Designing a minibinder against nitrogen fixation protein NifU from Nitrospinota

Target sequence: MSVAEEKFSTKFEEAATKPKHRGAFYQEDATEKGMALVEAKFKDMKLYWLVDVVEGRVYSAKFFAYGGKVSVGICEQLCSMVKGLTIDEACSLLGADVERALRDDPEEPAVPESKKTAFGNVPELLKIIKEKYPEAQAVAQATASIKGSGAGKPKSTRELTMQEQAWLDLDEADQIKQVELVLDEKVRPALMSDGGNIQVLEVVDGERVLVQYQGACGSCGSSLGATLSFIERTLRQDVYSDLQVVPNM

Starting binder: MKFRDLSREEQRAMWLYMWQRFRPDLRRNPRLLQTMLKFAGALDRGASDDELQEYFETIAEMIREESGDDDVTFENLYPQFLRWYPRYRERRNQ

Structure prediction before any mutation:
Amino acid sequence: MSVAEEKFSTKFEEAATKPKHRGAFYQEDATEKGMALVEAKFKDMKLYWLVDVVEGRVYSAKFFAYGGKVSVGICEQLCSMVKGLTIDEACSLLGADVERALRDDPEEPAVPESKKTAFGNVPELLKIIKEKYPEAQAVAQATASIKGSGAGKPKSTRELTMQEQAWLDLDEADQIKQVELVLDEKVRPALMSDGGNIQVLEVVDGERVLVQYQGACGSCGSSLGATLSFIERTLRQDVYSDLQVVPNM
Amino acid sequence: MKFRDLSREEQRAMWLYMWQRFRPDLRRNPRLLQTMLKFAGALDRGASDDELQEYFETIAEMIREESGDDDVTFENLYPQFLRWYPRYRERRNQ
């Protein structure tokens, strides 16, 4: 009875027997997504984390553990918990945090007393993650095409809405794509019916959309002005209220 | 429990959590990013519970399609958000 009494929480049993994060990532997986691969091995446990290097945020986490049920349950819960955390946030987790998350009842331990020391492996794994991340980040930045990383943040002194802050937080490439979606939906059909077209060249500081106008309207100054005003109103309505359309020429 | 059952403060924080967490999926899918921006706009204007719930479900489905991660559901995200939320609030107050 007492020797064989190894009572685990239901959450622990689920994590240990039906893990969702078992497996590995390879450098090819990270390179394909433009991310850093951080690997950590301690005793029988090995972690494989894909980290988005823009904010140092864990995107996906996998593991292998060969020390049995307890190691599998701990790694599974740890991998589940770290998704969406920065490396600093994830590496601040304690073994106690992982154990507590595995409890069905906050007052009842997730594992038998004889197994509690296994959660001490968590800080050892996280120490290795923290030590290895800077090199993994550097590799990812050297092999990834991350445009707009040198662009300064737009300077706005007015209080911004959530939508406006999110817009300004985008790099230029993403801002261009957003402008292109609105142009395709609400502008280009009308322009093409009148023999015109428009090319987006740049989005500067999240406020100025540089465009190249083409076609019959481009050769007529008064018609061009009305067309640019239409585009500007549409973008201000659907994308960002302070956008200005600036013609190239 | 559903996204619509969160307080407005929690809904805005959950939006930010999803923005940060799924940023790679947003970068790969411009329509998903557009929808996420419109969701922020709906939160800004105080849209109805039904509209906000529909945005959440639509975005979660689009993320599942983009990432292949079938576990992107409110049920699975909410415990993760609850672990993140206190740390977010502490940083915001500093």

All structures and outcomes here are computed predictions, not laboratory measurements.

1. R31N+D44H+W84F. Binder R31 packs on target L181, D44 hydrogen-bonds to target T161 and the backbone of M162 and Q163, and W84 grazes target R57. The variant is predicted to keep about the affinity of the starting design, which remains the incumbent. H44 only rests on T161, N31 grazes L181, and F84 makes no steady contact. New hydrogen bonds from binder L37 and Q80 may offset the losses.

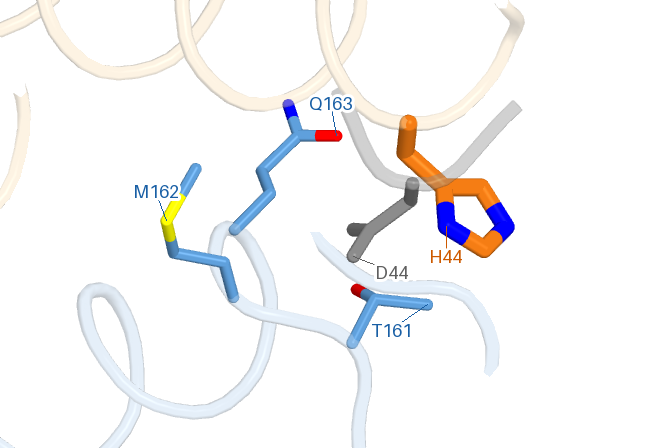
D44H beside target T161, M162 and Q163, with the old side chain gray, the new one orange and target residues blue. Throughout, dashed lines are the polar contacts of just the one model drawn; the discussion ignores those that don't recur across predictions.

2. D25N+L37R+D44Y. Binder D25 hydrogen-bonds to target Y59, L37 packs on target A166 and Q178, and D44 bonds to the target's T161–Q163 stretch. The predicted effect on binding is a reduction, and the incumbent stays. N25 and Y44 lose their hydrogen bonds, while R37 leaves A166 for target W167, Q178 and V239. Putting a charge in leucine's place may be costly, but no substitution is isolated.

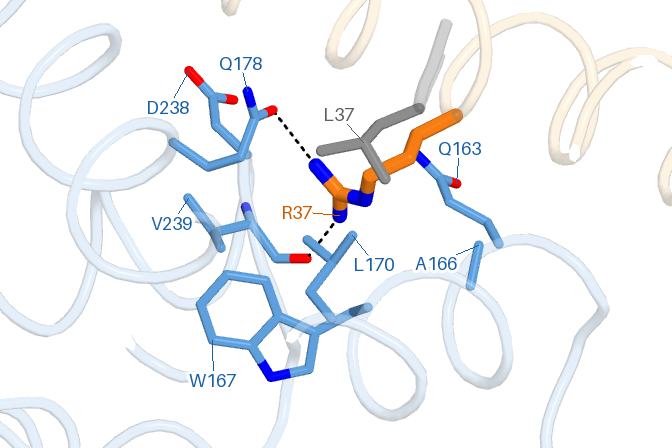
L37R with target A166, W167, Q178 and V239.

3. Q80Y. Binder Q80, in helix 4, only brushes target S80 and K83. Under this substitution the modelled interface becomes stronger, and the variant becomes the incumbent. Y80 hydrogen-bonds to target S80 and packs on it and M81. The ring probably supplies a broad packing surface that glutamine lacks, while the hydroxyl suits the serine.

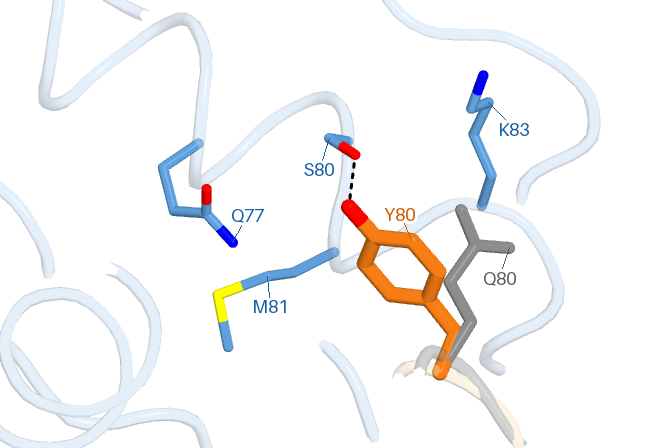
Q80Y with target S80, M81 and K83.

4. R87F. Binder R87, also in helix 4, grazes target E89 and S92. The variant is expected to roughly match the incumbent's affinity and is not kept. F87 packs on target L85, E89 and L93, and binder W84 now reaches L85. An aromatic ring suits those leucines, yet the added contacts bring no clear gain here.

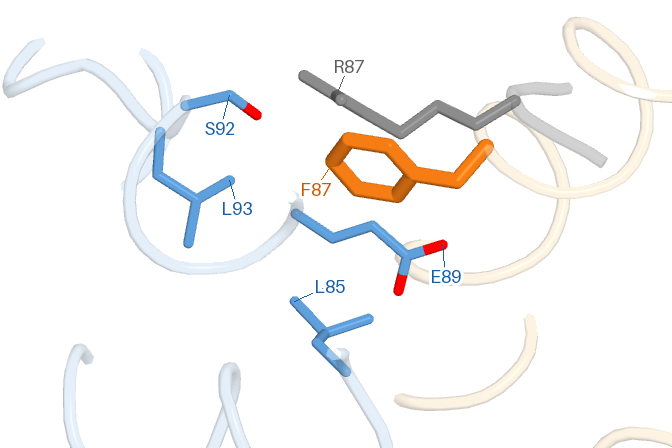
R87F with target L85, E89, S92 and L93.

5. D44N. Binder D44, in helix 2, hydrogen-bonds to target T161 and the backbone of M162 and Q163. The computed effect on binding is about neutral, so the incumbent stays. N44 makes only glancing contact with those residues. Together with variant 1, this suggests that the aspartate's hydrogen bonds matter less than their appearance implies.

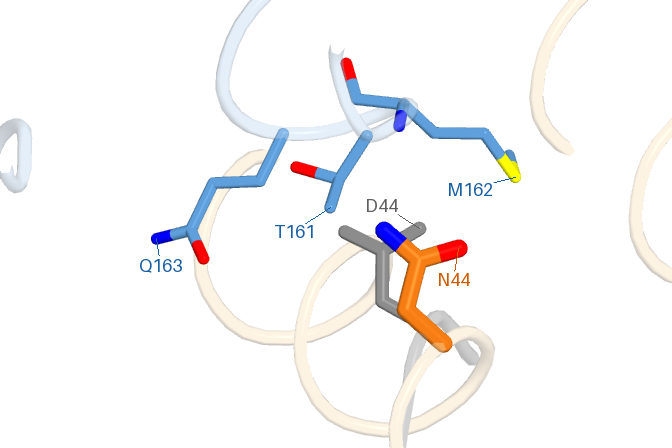
D44N with target T161, M162 and Q163.

6. L33R. Binder L33, in helix 2, packs on target L170, D174 and Q178. The interface is predicted to become weaker, and the substitution is dropped. R33 keeps those partners and adds a salt bridge to D174 and a hydrogen bond to Q178, but binder L37 loses its packing on Q178. The site may prefer a compact nonpolar side chain to extra polar bonds.

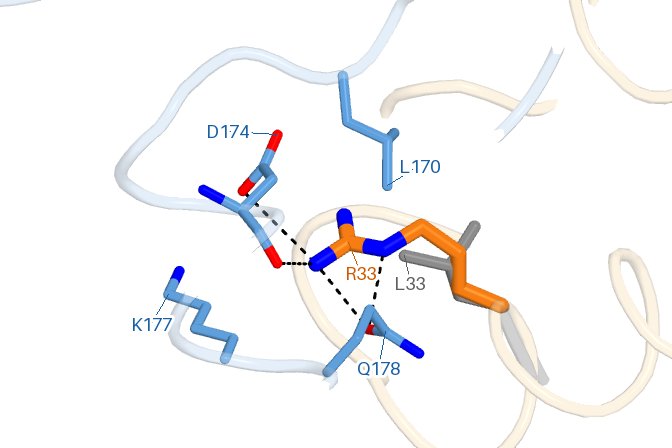
L33R with target L170, D174, K177 and Q178.

7. R23E+A40H+L43V. Binder R23 lightly touches target D169 and L170, A40 packs on target M162 and Q163, and L43 packs on M162. The variant is predicted to lose a great deal of affinity and is discarded. It has no reliable placement on the target, so its contacts cannot be read. E23 might repel D169, and the other two substitutions might spoil the fit around M162.

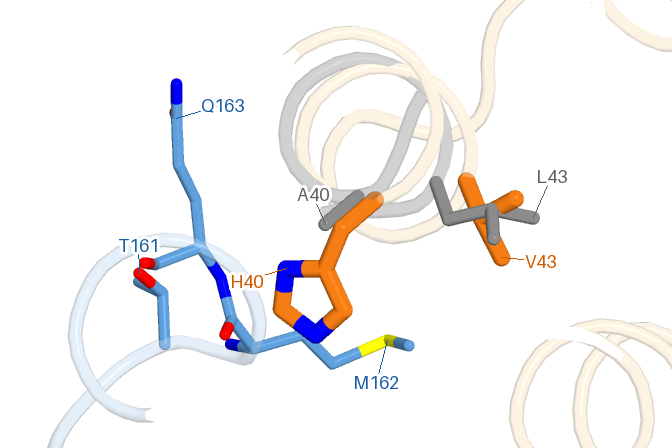
A40H and L43V laid onto the earlier design's pose, with target T161, M162 and Q163.

8. R23D+L37E+L43Q. Binder R23 sits near target D169, L37 packs on target A166 and Q178, and L43 on target M162. The expected effect on binding is a large reduction, and the incumbent stays. Again the complex has no dependable arrangement. Plausible causes are an acid near D169 and polar groups replacing two packing leucines, but their shares cannot be separated.

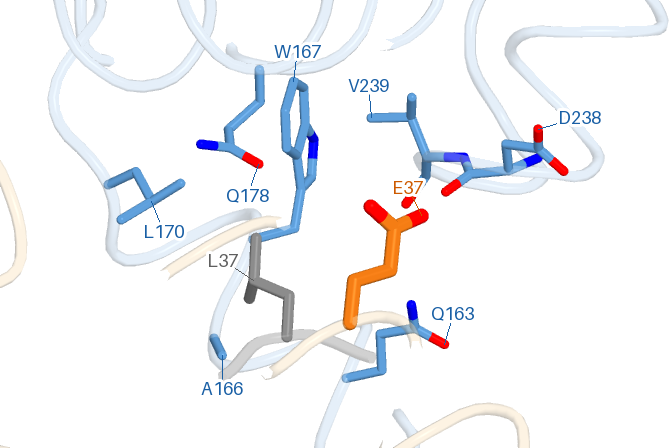
L37E laid onto the earlier design's pose, with target A166, W167, L170 and Q178.

9. A40V. Binder A40, in helix 2, lies against target M162 and Q163. The modelled interface becomes neither clearly stronger nor weaker, and alanine is retained. V40 touches the same pair, while binder L43 loses contact with M162. The extra bulk seems to trade one contact for another.

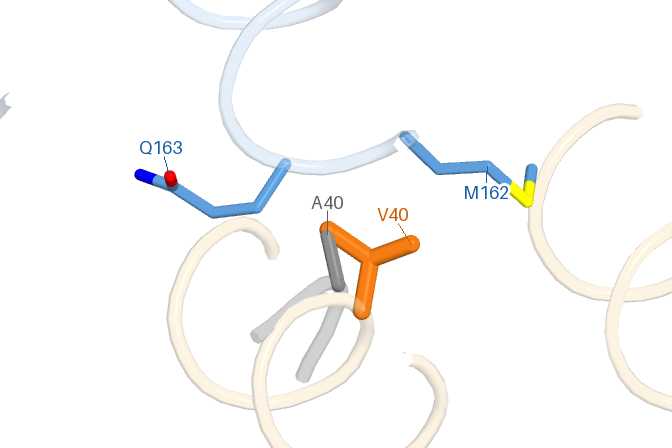
A40V with target M162 and Q163.

10. R28I+D69G+R87E. Binder R28 hydrogen-bonds to target Y59 near the like-charged K33, D69 forms a salt bridge with target K83, and R87 grazes target E89 and S92. The variant is predicted to lose affinity and is dropped. The binder shifts, I28 has no steady partner, G69 gives up the bridge, and E87 sits near the acidic E89. Lost polar bonds and repulsion could each contribute.

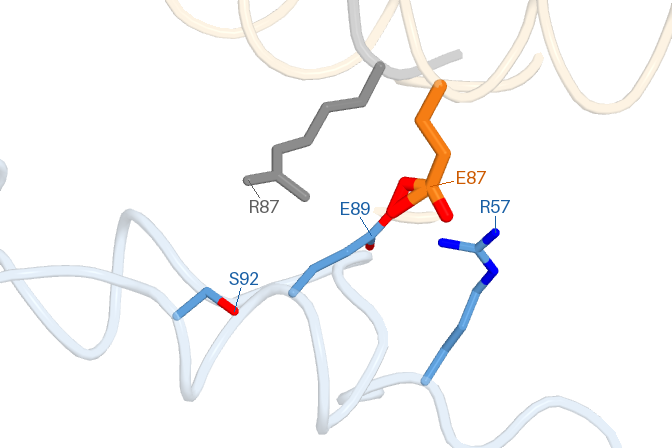
R87E with target R57, E89 and S92.

11. P24K. Binder P24, in helix 1, packs on target M35, D52 and Y59. The predicted effect on binding is an improvement, giving a new incumbent that also carries Q80Y. K24 has no steady target contact, and binder R27 switches its salt bridge from target D52 to D171. The contacts do not readily explain the gain, though removing a proline may let the helix settle better.

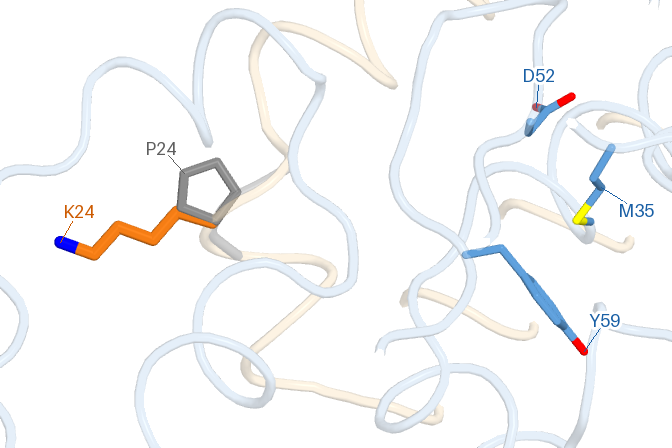
P24K with target M35, D52 and Y59.

12. R83T. Binder R83, in helix 4, has no steady target partner in the incumbent. The computed interface stays about as strong, and the substitution is not kept. T83 packs on target M81, and binder Y17 and Y80 gain hydrogen bonds to target K83. The shorter side chain appears to fit, without a clear benefit alone.

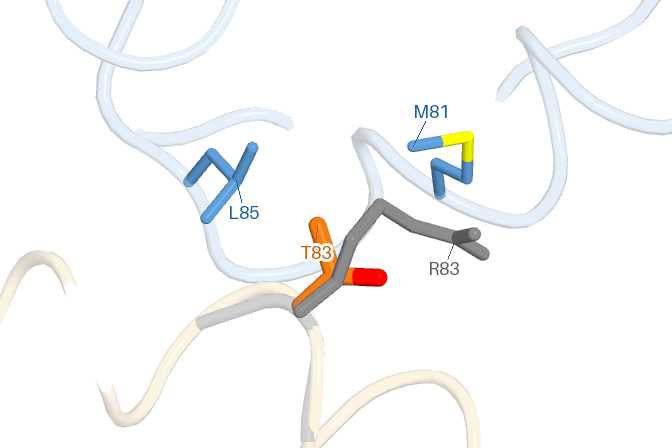
R83T with target M81 and L85, the old binder laid onto the new pose.

13. R31Y+L33F+K38R. Binder R31 packs on target L181 and forms a salt bridge with E185, L33 packs on target L170, D174 and Q178, and K38 brushes target Q163. The variant is expected to lose affinity, so the incumbent stays. R38 takes over the bridge that Y31 loses, and F33 no longer packs on Q178. A poorer fit at position 33 would agree with variant 6, though it is not isolated here.

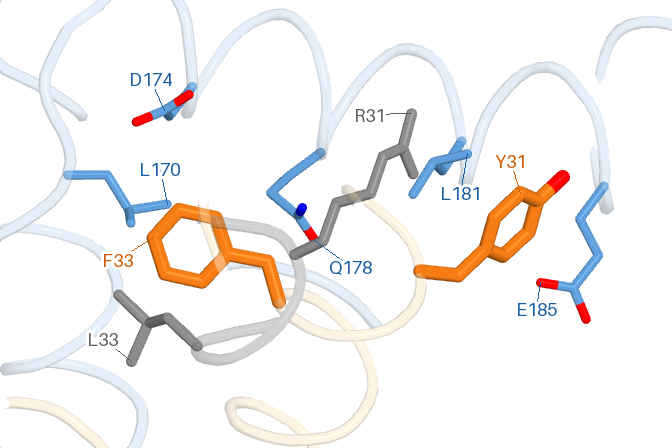
L33F and R31Y with target L170, D174, Q178, L181 and E185.

14. R12E. Binder R12, in helix 1, packs on target M162. The predicted effect on binding is about neutral, and the incumbent is unchanged. E12 also packs on M162, which suggests that this contact uses the side chain's carbon stem and depends little on its charge.

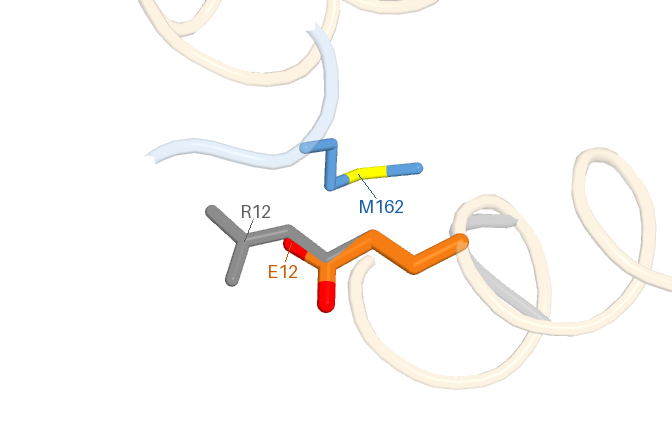
R12E with target M162, the old binder laid onto the new pose.

15. R23V+R31G+L43A. Binder R23 now forms a salt bridge with target D169, R31 contacts target L181 and E185, and L43 packs on target M162. The modelled interface becomes weaker, and the variant is dropped. The binder moves, both salt bridges disappear, and G31 and A43 only skim their former packing partners. The smaller side chains probably remove too much contact together, and glycine may also loosen helix 2.

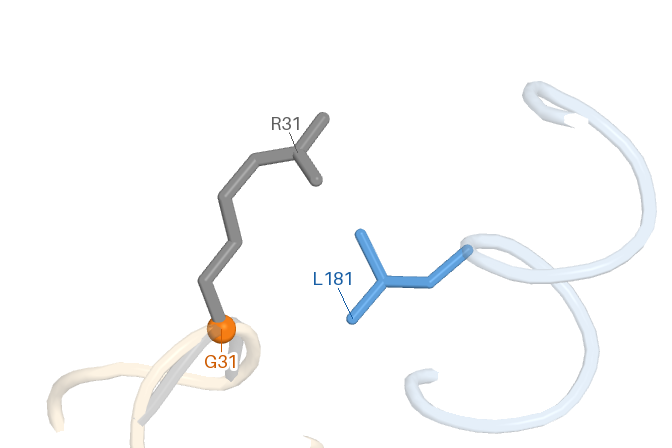
R31G with target L181, the old binder laid onto the new pose.

16. R12E+R83T+R87F. Binder R12 packs on target M162, while R83 and R87 have no steady partners. The variant is predicted to gain affinity and becomes the incumbent. E12 keeps the M162 contact, T83 packs on target M81, and F87 on target L85, E89 and L93. Each substitution was about neutral alone, so small benefits may add up, perhaps through better packing along helix 4.

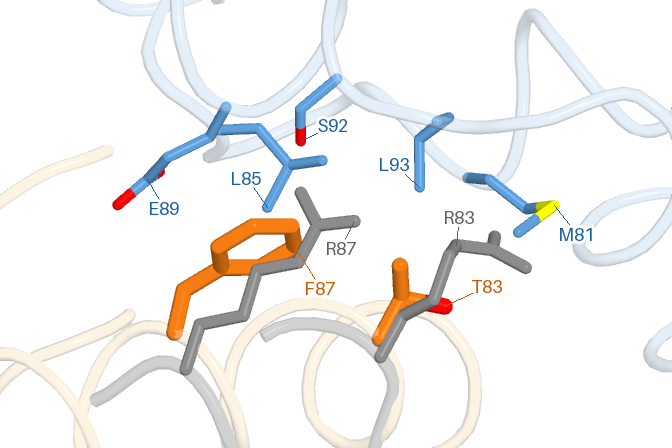
R87F and R83T with target M81, L85, E89, S92 and L93, the old binder laid onto the new pose.

17. L33W. Binder L33 still packs on target L170, D174 and Q178. The computed effect on binding is a reduction, and leucine stays. W33 touches L170 and D174 but misses Q178, as phenylalanine did. All three replacements are larger than leucine, suggesting a site with little spare room.

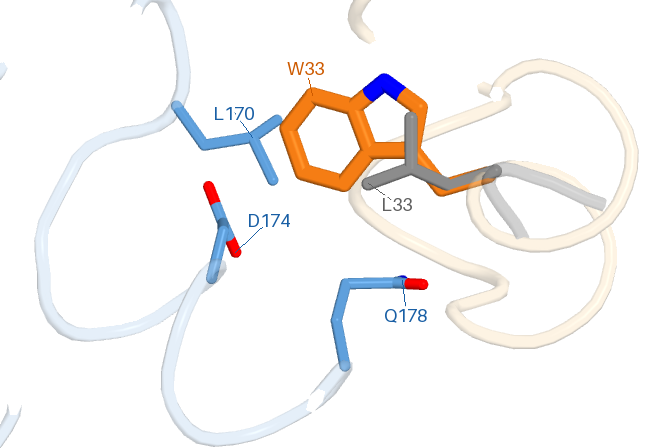
L33W with target L170, D174 and Q178.

The best design is variant 16, which carries R12E+P24K+Q80Y+R83T+R87F. It has a confidently modelled interface and is predicted to bind far better than the start.

Final binder: MKFRDLSREEQEAMWLYMWQRFRKDLRRNPRLLQTMLKFAGALDRGASDDELQEYFETIAEMIREESGDDDVTFENLYPYFLTWYPFYRERRNQ

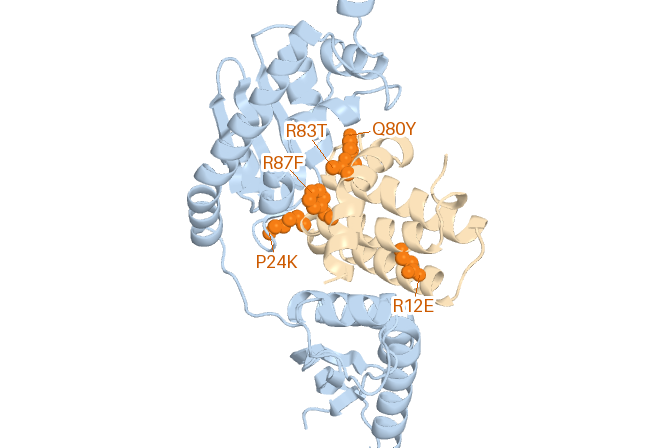
The final complex, with the target pale blue, the binder pale orange and side chains that differ from the start as orange spheres.

The predictions favor nonpolar packing along the target's M162, A166, L170 and Q178 surface, supplied by binder W15, W19, L33, L37, A40 and L43. Leucine at 33 has the most direct support. The tryptophans are untested, and L37 and L43 were changed only alongside other residues. Positions 12, 40 and 44 tolerate some variation.

On helix 4, the predictions favor tyrosine at 80 against target S80 and K83. Threonine at 83 on target M81 and phenylalanine at 87 on target L85 and L93 help only in the combination that includes E12. In helix 1, lysine is preferred to proline at 24, and binder R27 and R31 pair with the target's acidic D171, D174 and E185.

The predictions argue against larger side chains at 33. Less certainly, because the evidence comes from combined substitutions, they also argue against charge at 37, smaller or polar residues at 43, and acids facing target D169 or E89.